Student: The target is a YCII-related domain-containing protein from Agaricomycetes, or possibly one domain of it: MSSQPSSAPARQKFIVYAPDMSDEGAFQRRLSVRQSHLDNATIQAGNGVVKLGGAMLTPESIVPGAEKKMVGSVFVCEAESLEAVRNLMENDVYYTNGVWDKEKLVILPLVLAIANLPAPA

The starting design is an 83-residue minibinder: SERERRLQAGQEFFEREVRRVIRLEGPTPAELAALVQEAYKEALEAARNEEEKAELAYRLYRFAERALQEAGQEEVLELAFFL

Folding the sequences together gives this model.
Amino acid sequence: MSSQPSSAPARQKFIVYAPDMSDEGAFQRRLSVRQSHLDNATIQAGNGVVKLGGAMLTPESIVPGAEKKMVGSVFVCEAESLEAVRNLMENDVYYTNGVWDKEKLVILPLVLAIANLPAPA
Amino acid sequence: SERERRLQAGQEFFEREVRRVIRLEGPTPAELAALVQEAYKEALEAARNEEEKAELAYRLYRFAERALQEAGQEEVLELAFFL
Repeated sequence: MSSQPSSAPARQKFIVYAPDMSDEGAFQRRLSVRQSHLDNATIQAGNGVVKLGGAMLTPESIVPGAEKKMVGSVFVCEAESLEAVRNLMENDVYYTNGVWDKEKLVILPLVLAIANLPAPA
Repeated sequence: SERERRLQAGQEFFEREVRRVIRLEGPTPAELAALVQEAYKEALEAARNEEEKAELAYRLYRFAERALQEAGQEEVLELAFFL
């Protein structure tokens, strides 16, 4: 069999679409637990697992001066498996504290064809 | 009430910190956002339970949103809160 040099197992890319719960308290819950979420996301960005992350906003939020309301999270992750990404998401405080709507969470493999986003300042 | 006075103290601390951060010259938007994040974390220590924390967190965010938008520093708001 092959004696080729072993590289790390090929990591796959995944899109995570995590809408927030729609109740009036969801935004306040997101704000109240965000430090723990941010701490974990920072670790996973440093580890190379989270390649892109951010908040989704209402369409009205893009009007200059408008109230900005977060309605979910989005990530692009690199990991060994979909299960690894799912475990990461299901252990996130936004998942366990009812910020994200568990019934609407989507995790799918992603083929990255174009990537031209500048890094945040 | 003692509860309201405690939460208000945390809120006033945060408001002072955000106003101070807005006036700093030199730091990058990411560095300013980190200062806002630290002030937010510290201010939330005024809350004693989940209900208070959610209430106070909302007050702090709404203040930061208005103050940073008015100062033309929406990028700082985004870096501090939108993950």

Where do they meet?

Tutor: The site includes a helical stretch of the target from Phe27 to Ala41, strand residues such as Ala55 and Leu57, and a loop bearing Glu67, Lys68 and Met70. The binder covers it with helices 2, 3 and 4 and its tail. All structures and binding outcomes here are computed, not measured. Each variant is compared with the best design so far, the template.

Student: What does glutamine 37 to phenylalanine do in the binder's helix 2?

Tutor: Predicted affinity decreases. Gln37 rests against target Leu38, so a ring might seem suitable, but the variant has no reliable pose to explain the loss.

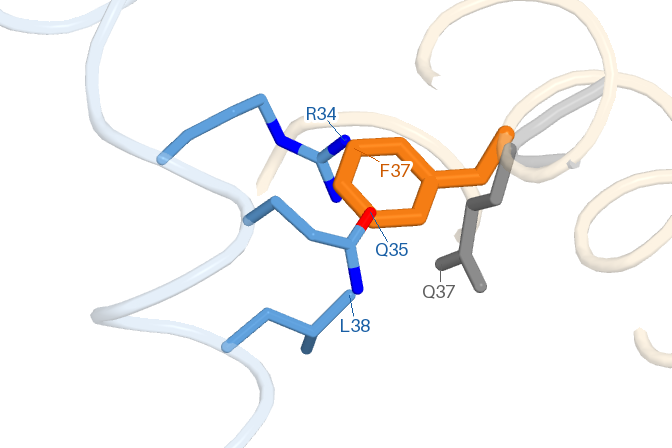
Glutamine 37 to phenylalanine, overlaid on the template's pose, with the old side chain gray, the new one orange, and target Arg34, Gln35 and Leu38 blue. These views use one predicted model apiece and draw its polar contacts as dashes; a bond that most other predictions lack is treated as absent in the text.

Student: And phenylalanine 81 to lysine, in helix 4?

Tutor: The variant is less likely to bind, by the model. Phe81 only grazes target Arg34 and Met70. Lysine may be repelled by that arginine, though its placement is uncertain.

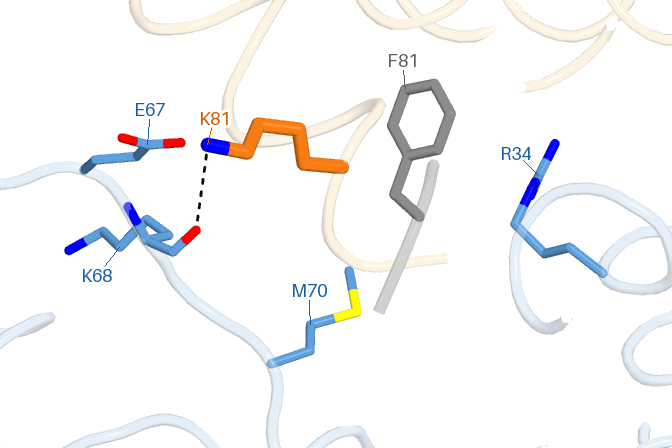
Phenylalanine 81 to lysine, with target Arg34, Glu67, Lys68 and Met70.

Student: What about alanine 54 to glutamine in helix 3, with leucine 79 to arginine in helix 4?

Tutor: Predicted affinity increases, and both mutations enter the template. Ala54 lies against target Gln28, while the longer Gln54 also reaches Arg29 and Ser32. Leu79 hardly meets target Pro120 and Ala121, whereas Arg79 rests on both and hydrogen-bonds to the Ala121 backbone. Binder Glu50 also gains a hydrogen bond to target Ser32. Long polar side chains seem to suit these spots, but neither mutation can be credited alone.

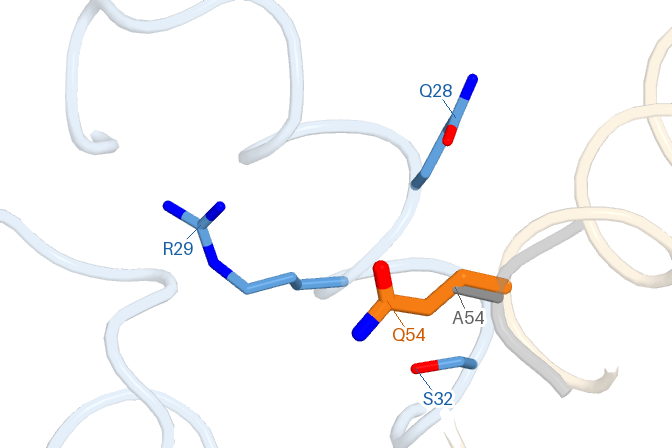
Alanine 54 to glutamine, with target Gln28, Arg29 and Ser32.

Student: How does tyrosine 40 to tryptophan fare in helix 2?

Tutor: Predicted affinity is about the same, so Tyr40 stays. Its hydrogen bond to the backbone of target Leu31 gives way to ring packing against Arg34, which binder Phe81 now leans on too. Binder Ala57 and Glu74 lose touch with target Ser32 and Lys68, respectively, so gains and losses may cancel.

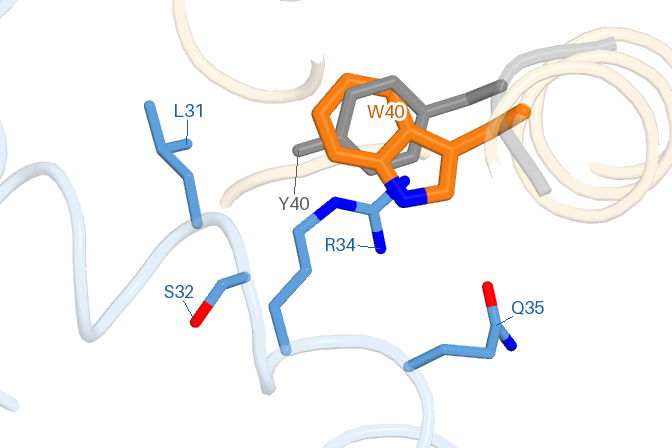
Tyrosine 40 to tryptophan, with target Leu31, Ser32, Arg34 and Gln35.

Student: And valine 36 to isoleucine in helix 2, with glutamine 54 to arginine?

Tutor: Predicted affinity holds roughly level, and the template is kept. Neither residue at 36 steadily touches the target, and Arg54 covers the same target residues as Gln54. Binder Glu78 gains a salt bridge with target Lys68, but other contacts go, including binder Glu50's hydrogen bond.

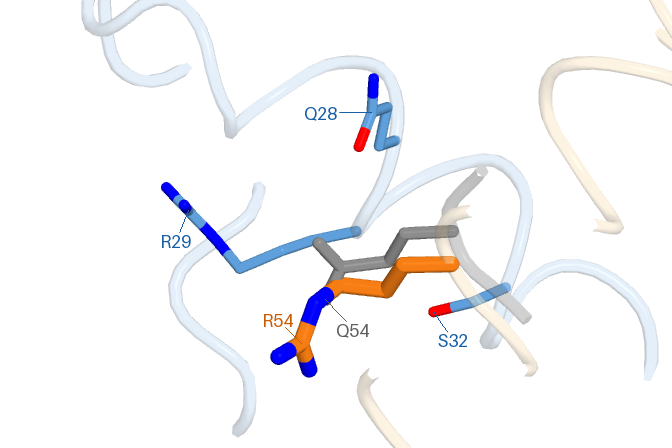
Glutamine 54 to arginine, with target Gln28, Arg29 and Ser32.

Student: What follows from tyrosine 58 to serine in helix 3, with alanine 80 to lysine in helix 4?

Tutor: Predicted affinity decreases sharply, and no dependable pose emerges. Tyr58 lies against target Phe27 and Gln28, and Ala80's backbone hydrogen-bonds to target Arg34. Losing the ring or adding positive charge near that arginine could be responsible.

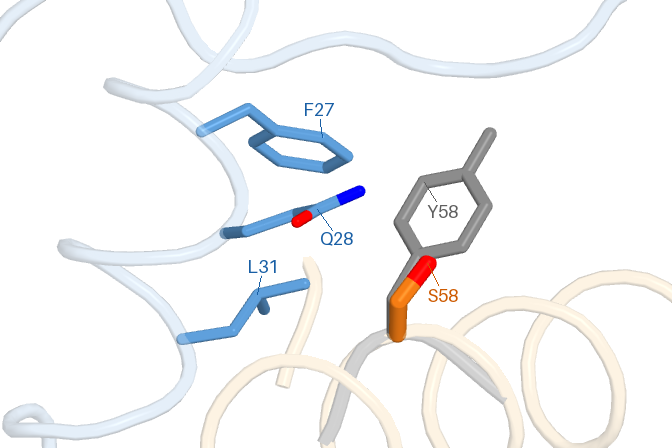
Tyrosine 58 to serine, overlaid on the template's pose, with target Phe27, Gln28 and Leu31.

Student: And alanine 57 to tyrosine in helix 3, with phenylalanine 81 to valine?

Tutor: By the model, this variant is far less likely to bind. Ala57 sits against target Leu31 and Ser32, where tyrosine may not fit. Phe81's backbone bonds to target Arg34 in this template, and valine, a poorer helix former, might disturb that. Without a trustworthy pose, both ideas are conjecture.

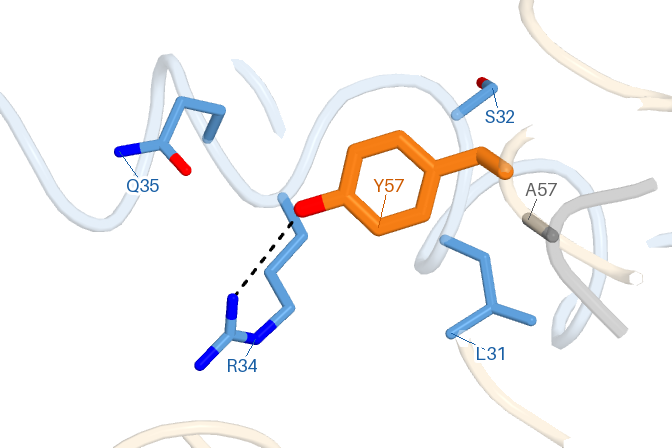
Alanine 57 to tyrosine, with target Leu31, Ser32, Arg34 and Gln35.

Student: What about glutamate 75 to tyrosine and arginine 79 to tyrosine, both in helix 4?

Tutor: There is a large decrease in predicted affinity, and the binder's placement becomes unclear. Glu75 only brushes target Ala121, but Arg79 bonds to its backbone. Tyrosine may replace that flexible, charged donor poorly, although the mutations are not separated.

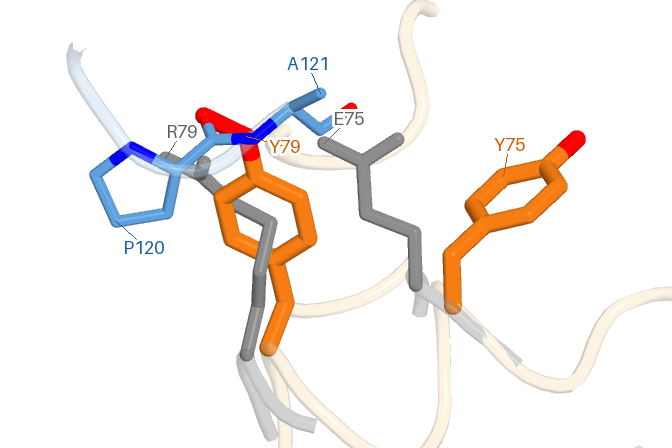
Arginine 79 to tyrosine and glutamate 75 to tyrosine, with target Pro120 and Ala121.

Student: And phenylalanine 81 to isoleucine alone?

Tutor: Predicted affinity decreases greatly, leaving no credible pose. Phe81 bonds to target Arg34 through its backbone, yet the side chain evidently matters. Being hydrophobic seems insufficient: the position may need a flat ring, or tolerate branching near the backbone badly.

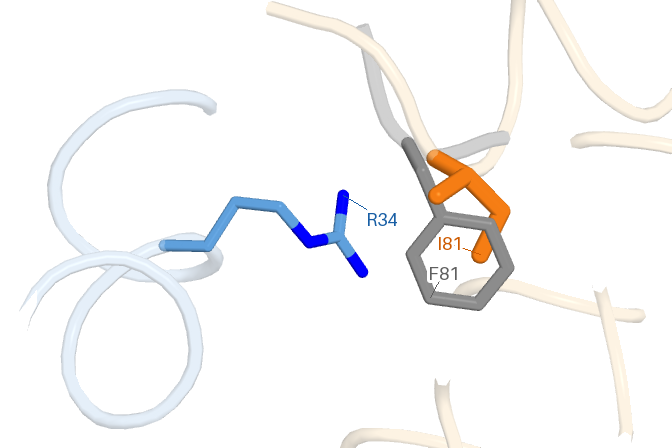
Phenylalanine 81 to isoleucine, with target Arg34.

Student: How about tyrosine 40 to phenylalanine with glutamine 54 to phenylalanine?

Tutor: The model finds this variant less likely to bind and cannot place it reliably. Phe40 lacks a hydroxyl to bond with the backbone of target Leu31, and Phe54 offers a nonpolar ring to polar target Gln28, Arg29 and Ser32. Either could account for it.

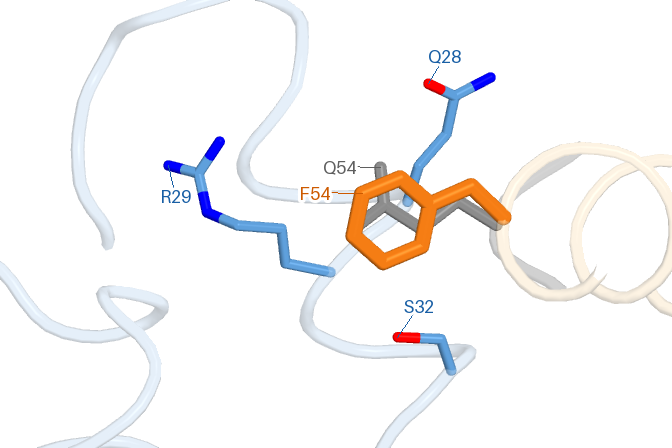
Glutamine 54 to phenylalanine, with target Gln28, Arg29 and Ser32.

Student: What does glutamine 69 to arginine do in helix 3?

Tutor: Predicted affinity increases, and Arg69 joins the template. Gln69 hydrogen-bonds to the backbone of target Ala66, whereas Arg69 has no lasting target contact, so its own contacts do not explain the gain. The effect may be indirect: binder Glu78 now forms a salt bridge with target Lys68. However, that bridge also appears in the Ile36 and Arg54 variant without a net benefit.

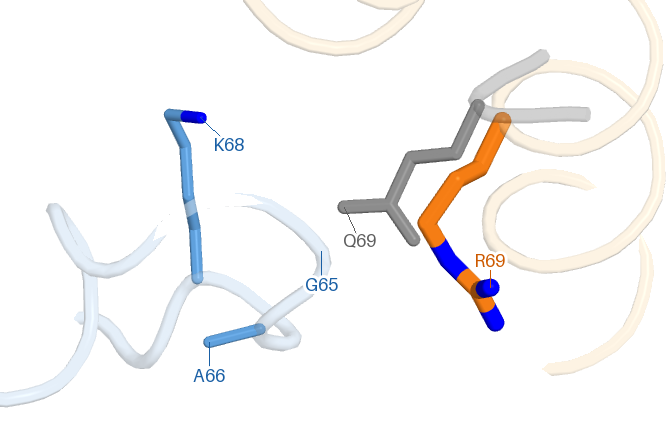
Glutamine 69 to arginine, with target Gly65, Ala66 and Lys68.

Student: And glutamine 54 to phenylalanine with alanine 57 to valine?

Tutor: Predicted affinity decreases steeply. Phe54 keeps target Gln28 and bonds to it through the backbone, but gives up Arg29 and Ser32. Val57 touches target Ser32 as well as Leu31, while binder Tyr58 loses target Phe27. Added nonpolar bulk may shift helix 3 out of its fit.

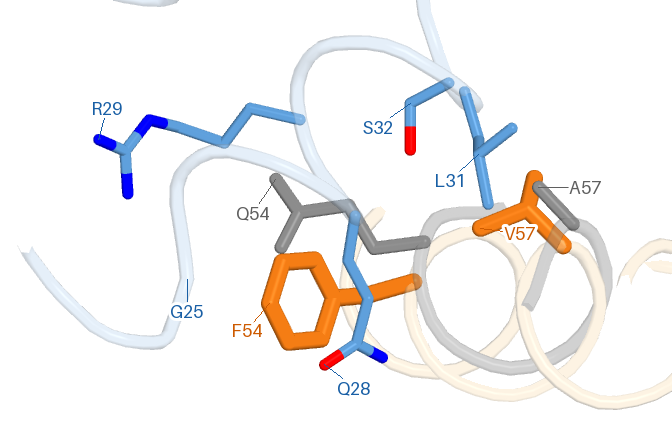
Glutamine 54 to phenylalanine and alanine 57 to valine, with target Gln28, Arg29, Leu31 and Ser32.

Student: What about tyrosine 40 to tryptophan with alanine 80 to valine?

Tutor: This variant is more likely to bind, by the model, and becomes the template. Trp40 trades tyrosine's hydrogen bond for packing against target Leu31 and Arg34, and Val80 keeps the backbone bond to Arg34. In the binder's tail, Phe82 gains a backbone-to-backbone hydrogen bond with target Ala55, and Leu83's backbone bonds to target Arg30. The broad indole plausibly suits leucine and arginine's flat face. Still, Trp40 alone is neutral on an earlier template and Val80 is never tried alone, so the credit stays with the pair.

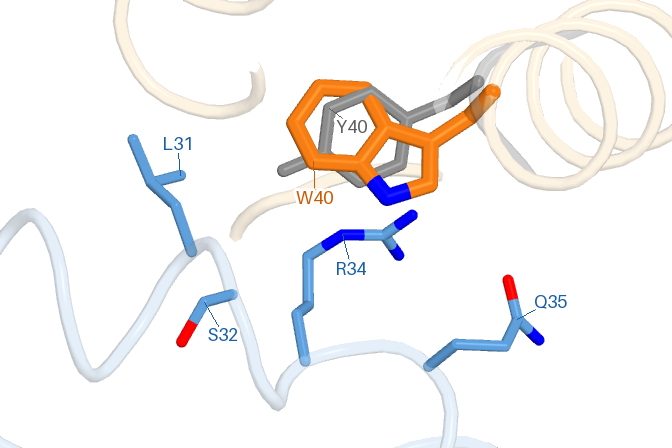
Tyrosine 40 to tryptophan, with target Leu31, Ser32, Arg34 and Gln35.

Student: And lysine 53 to phenylalanine in helix 3, with leucine 83 to tyrosine in the tail?

Tutor: Predicted affinity decreases markedly, with no convincing pose. Lys53 donates a hydrogen bond to the backbone of target Ser32, which phenylalanine's side chain cannot do. Leu83 nestles against target Ala41 and Gly53, where tyrosine may be too long.

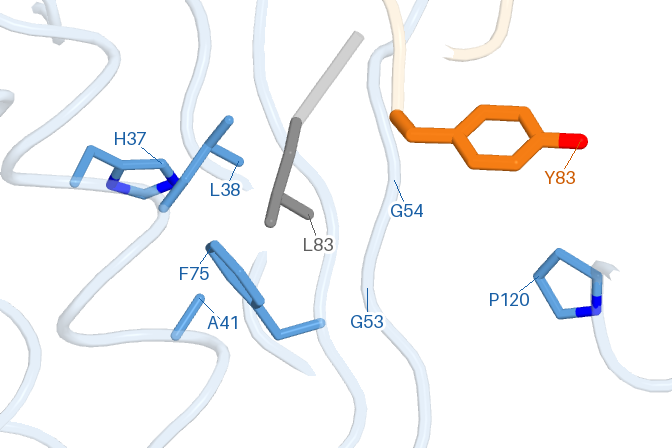
Leucine 83 to tyrosine, with target His37, Leu38, Ala41, Gly53 and Phe75.

Student: What happens with glutamate 78 to proline, in helix 4?

Tutor: Predicted affinity decreases. The salt bridge to target Lys68 disappears, Pro78 makes no steady contact, and binder Phe82 loses target Leu57. New contacts, such as binder Pro29 with target Ala121, apparently do not compensate. Besides removing the charge, proline may distort the helix.

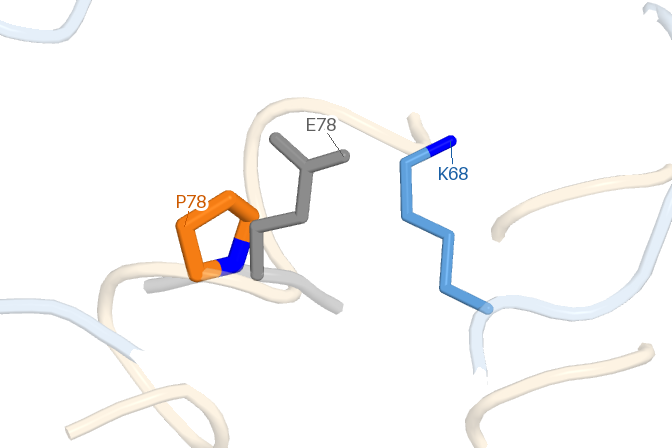
Glutamate 78 to proline, with target Lys68.

Student: And tryptophan 40 to arginine with valine 80 to alanine?

Tutor: The model makes this variant much less likely to bind. Arg40 bonds to the backbone of target Leu31, but replaces ring packing with a positive charge beside target Arg34, probably a repulsive pairing. Ala80 keeps its backbone bond, yet binder Phe81 comes off that arginine, and the tail loses its bonds to target Ala55 and Arg30.

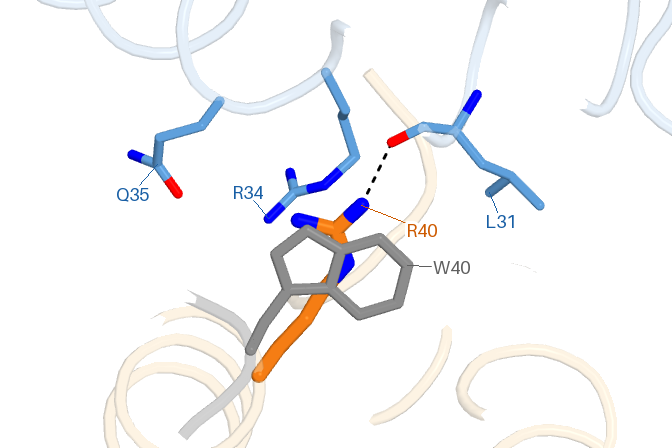
Tryptophan 40 to arginine, with target Leu31, Arg34 and Gln35.

Student: How about tyrosine 58 to glycine with glutamate 65 to aspartate, both in helix 3?

Tutor: A large decrease in predicted affinity follows. Gly58 makes a backbone bond to target Gln28 but has no ring to cover it or Phe27, and glycine may loosen the helix. The shorter Asp65 loses packing against target Glu67 while staying near its like charge, and binder Arg62 loses its salt bridge to that glutamate.

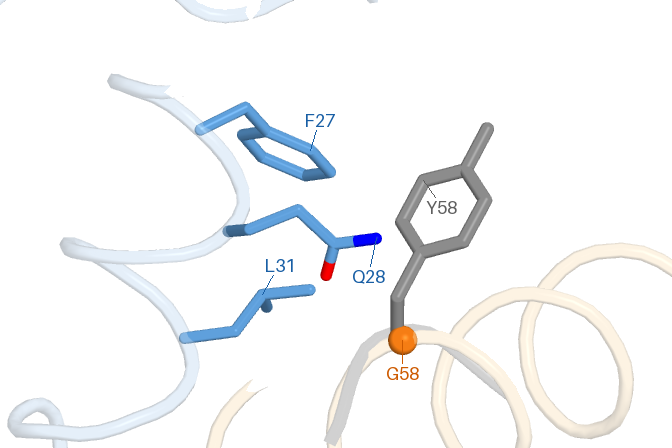
Tyrosine 58 to glycine, with target Phe27, Gln28 and Leu31.

Student: And arginine 69 to histidine with valine 80 to tryptophan?

Tutor: Predicted affinity decreases sharply. Unlike Arg69, His69 touches target Gly65, and Trp80 retains the backbone bond to target Arg34. But binder Trp40 loses that arginine, and the tail loses bonds to target Ala55 and Tyr94. A bulky residue at 80 may displace its neighbors, though His69 could contribute.

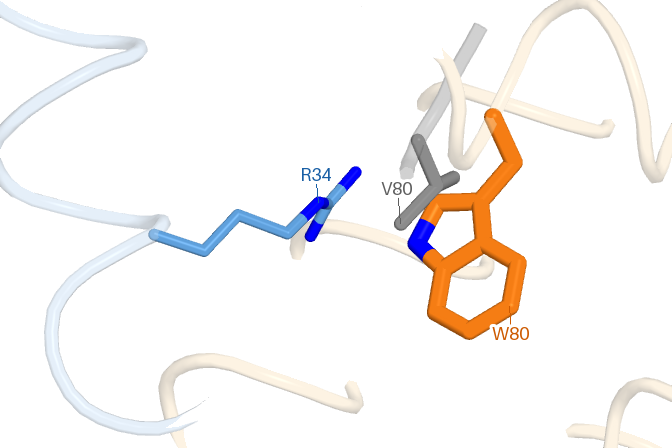
Valine 80 to tryptophan, with target Arg34.

Student: What about glutamine 54 to methionine with phenylalanine 81 to valine?

Tutor: It is far less likely to bind, by the model, and its pose is unresolved. Methionine removes Gln54's amide from a polar patch, and valine removes the ring lying against target Arg34. The latter echoes the isoleucine result, but is not isolated here.

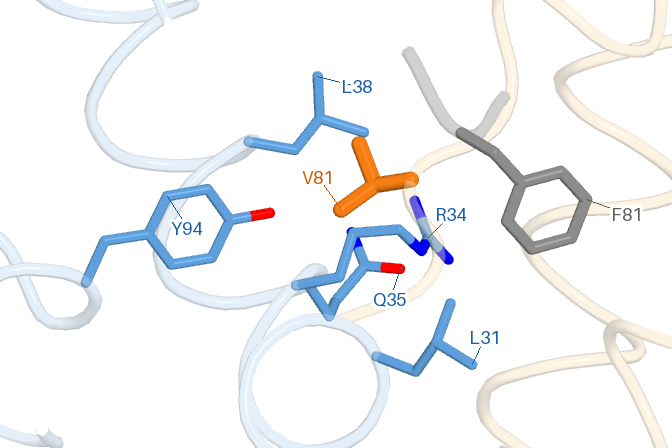
Phenylalanine 81 to valine, overlaid on the template's pose, with target Leu31, Arg34, Leu38 and Tyr94.

Student: Which design comes out best overall?

Tutor: The template carrying Trp40, Gln54, Arg69, Arg79 and Val80. Its predicted affinity is far above the starting design's, and its interface is modelled with confidence.

Its sequence is: SERERRLQAGQEFFEREVRRVIRLEGPTPAELAALVQEAWKEALEAARNEEEKQELAYRLYRFAERALREAGQEEVLERVFFL

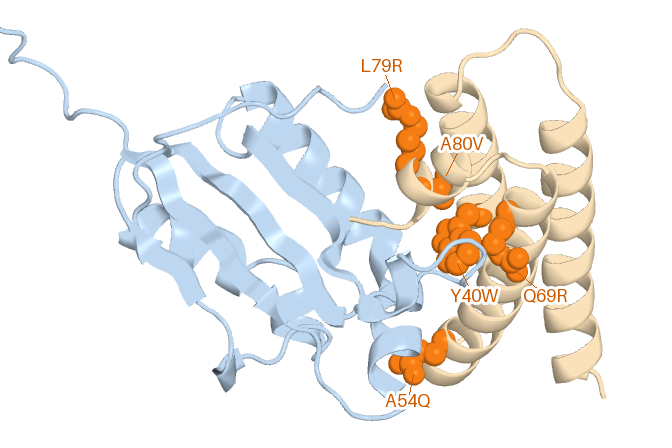
The final complex, with the target pale blue, the binder pale orange, and side chains that differ from the start as orange spheres.

Student: So what does this target want from a binder?

Tutor: The predictions favor aromatic rings against the target's helical stretch: binder Trp40 on Leu31 and Arg34, binder Phe81 on Arg34, and binder Tyr58 and Tyr61 around Phe27. Alongside them, they favor long polar side chains at binder positions 53 and 54, near target Ser32, and a small one at 57.

In helix 4, they favor Glu78 opposite target Lys68, Arg79 reaching the target's C-terminal backbone, and a modestly sized Val80 together with Trp40. The binder's tail offers backbone hydrogen bonds and hydrophobic side chains, with Phe82 against target Ala55, Leu57 and Met70, and Leu83 against target Ala41 and Gly53. Binder Arg69 is favored too, despite having no steady contact.

The predictions disfavor positive charge at binder positions 40, 80 and 81 near target Arg34, loss of the rings at 58 or 81, proline at 78, and new rings at 37, 53, 54, 57, 79, 80 or 83. Much of that rests on paired mutations, so the firmest warnings are against replacing Phe81, putting phenylalanine at 37 and putting proline at 78.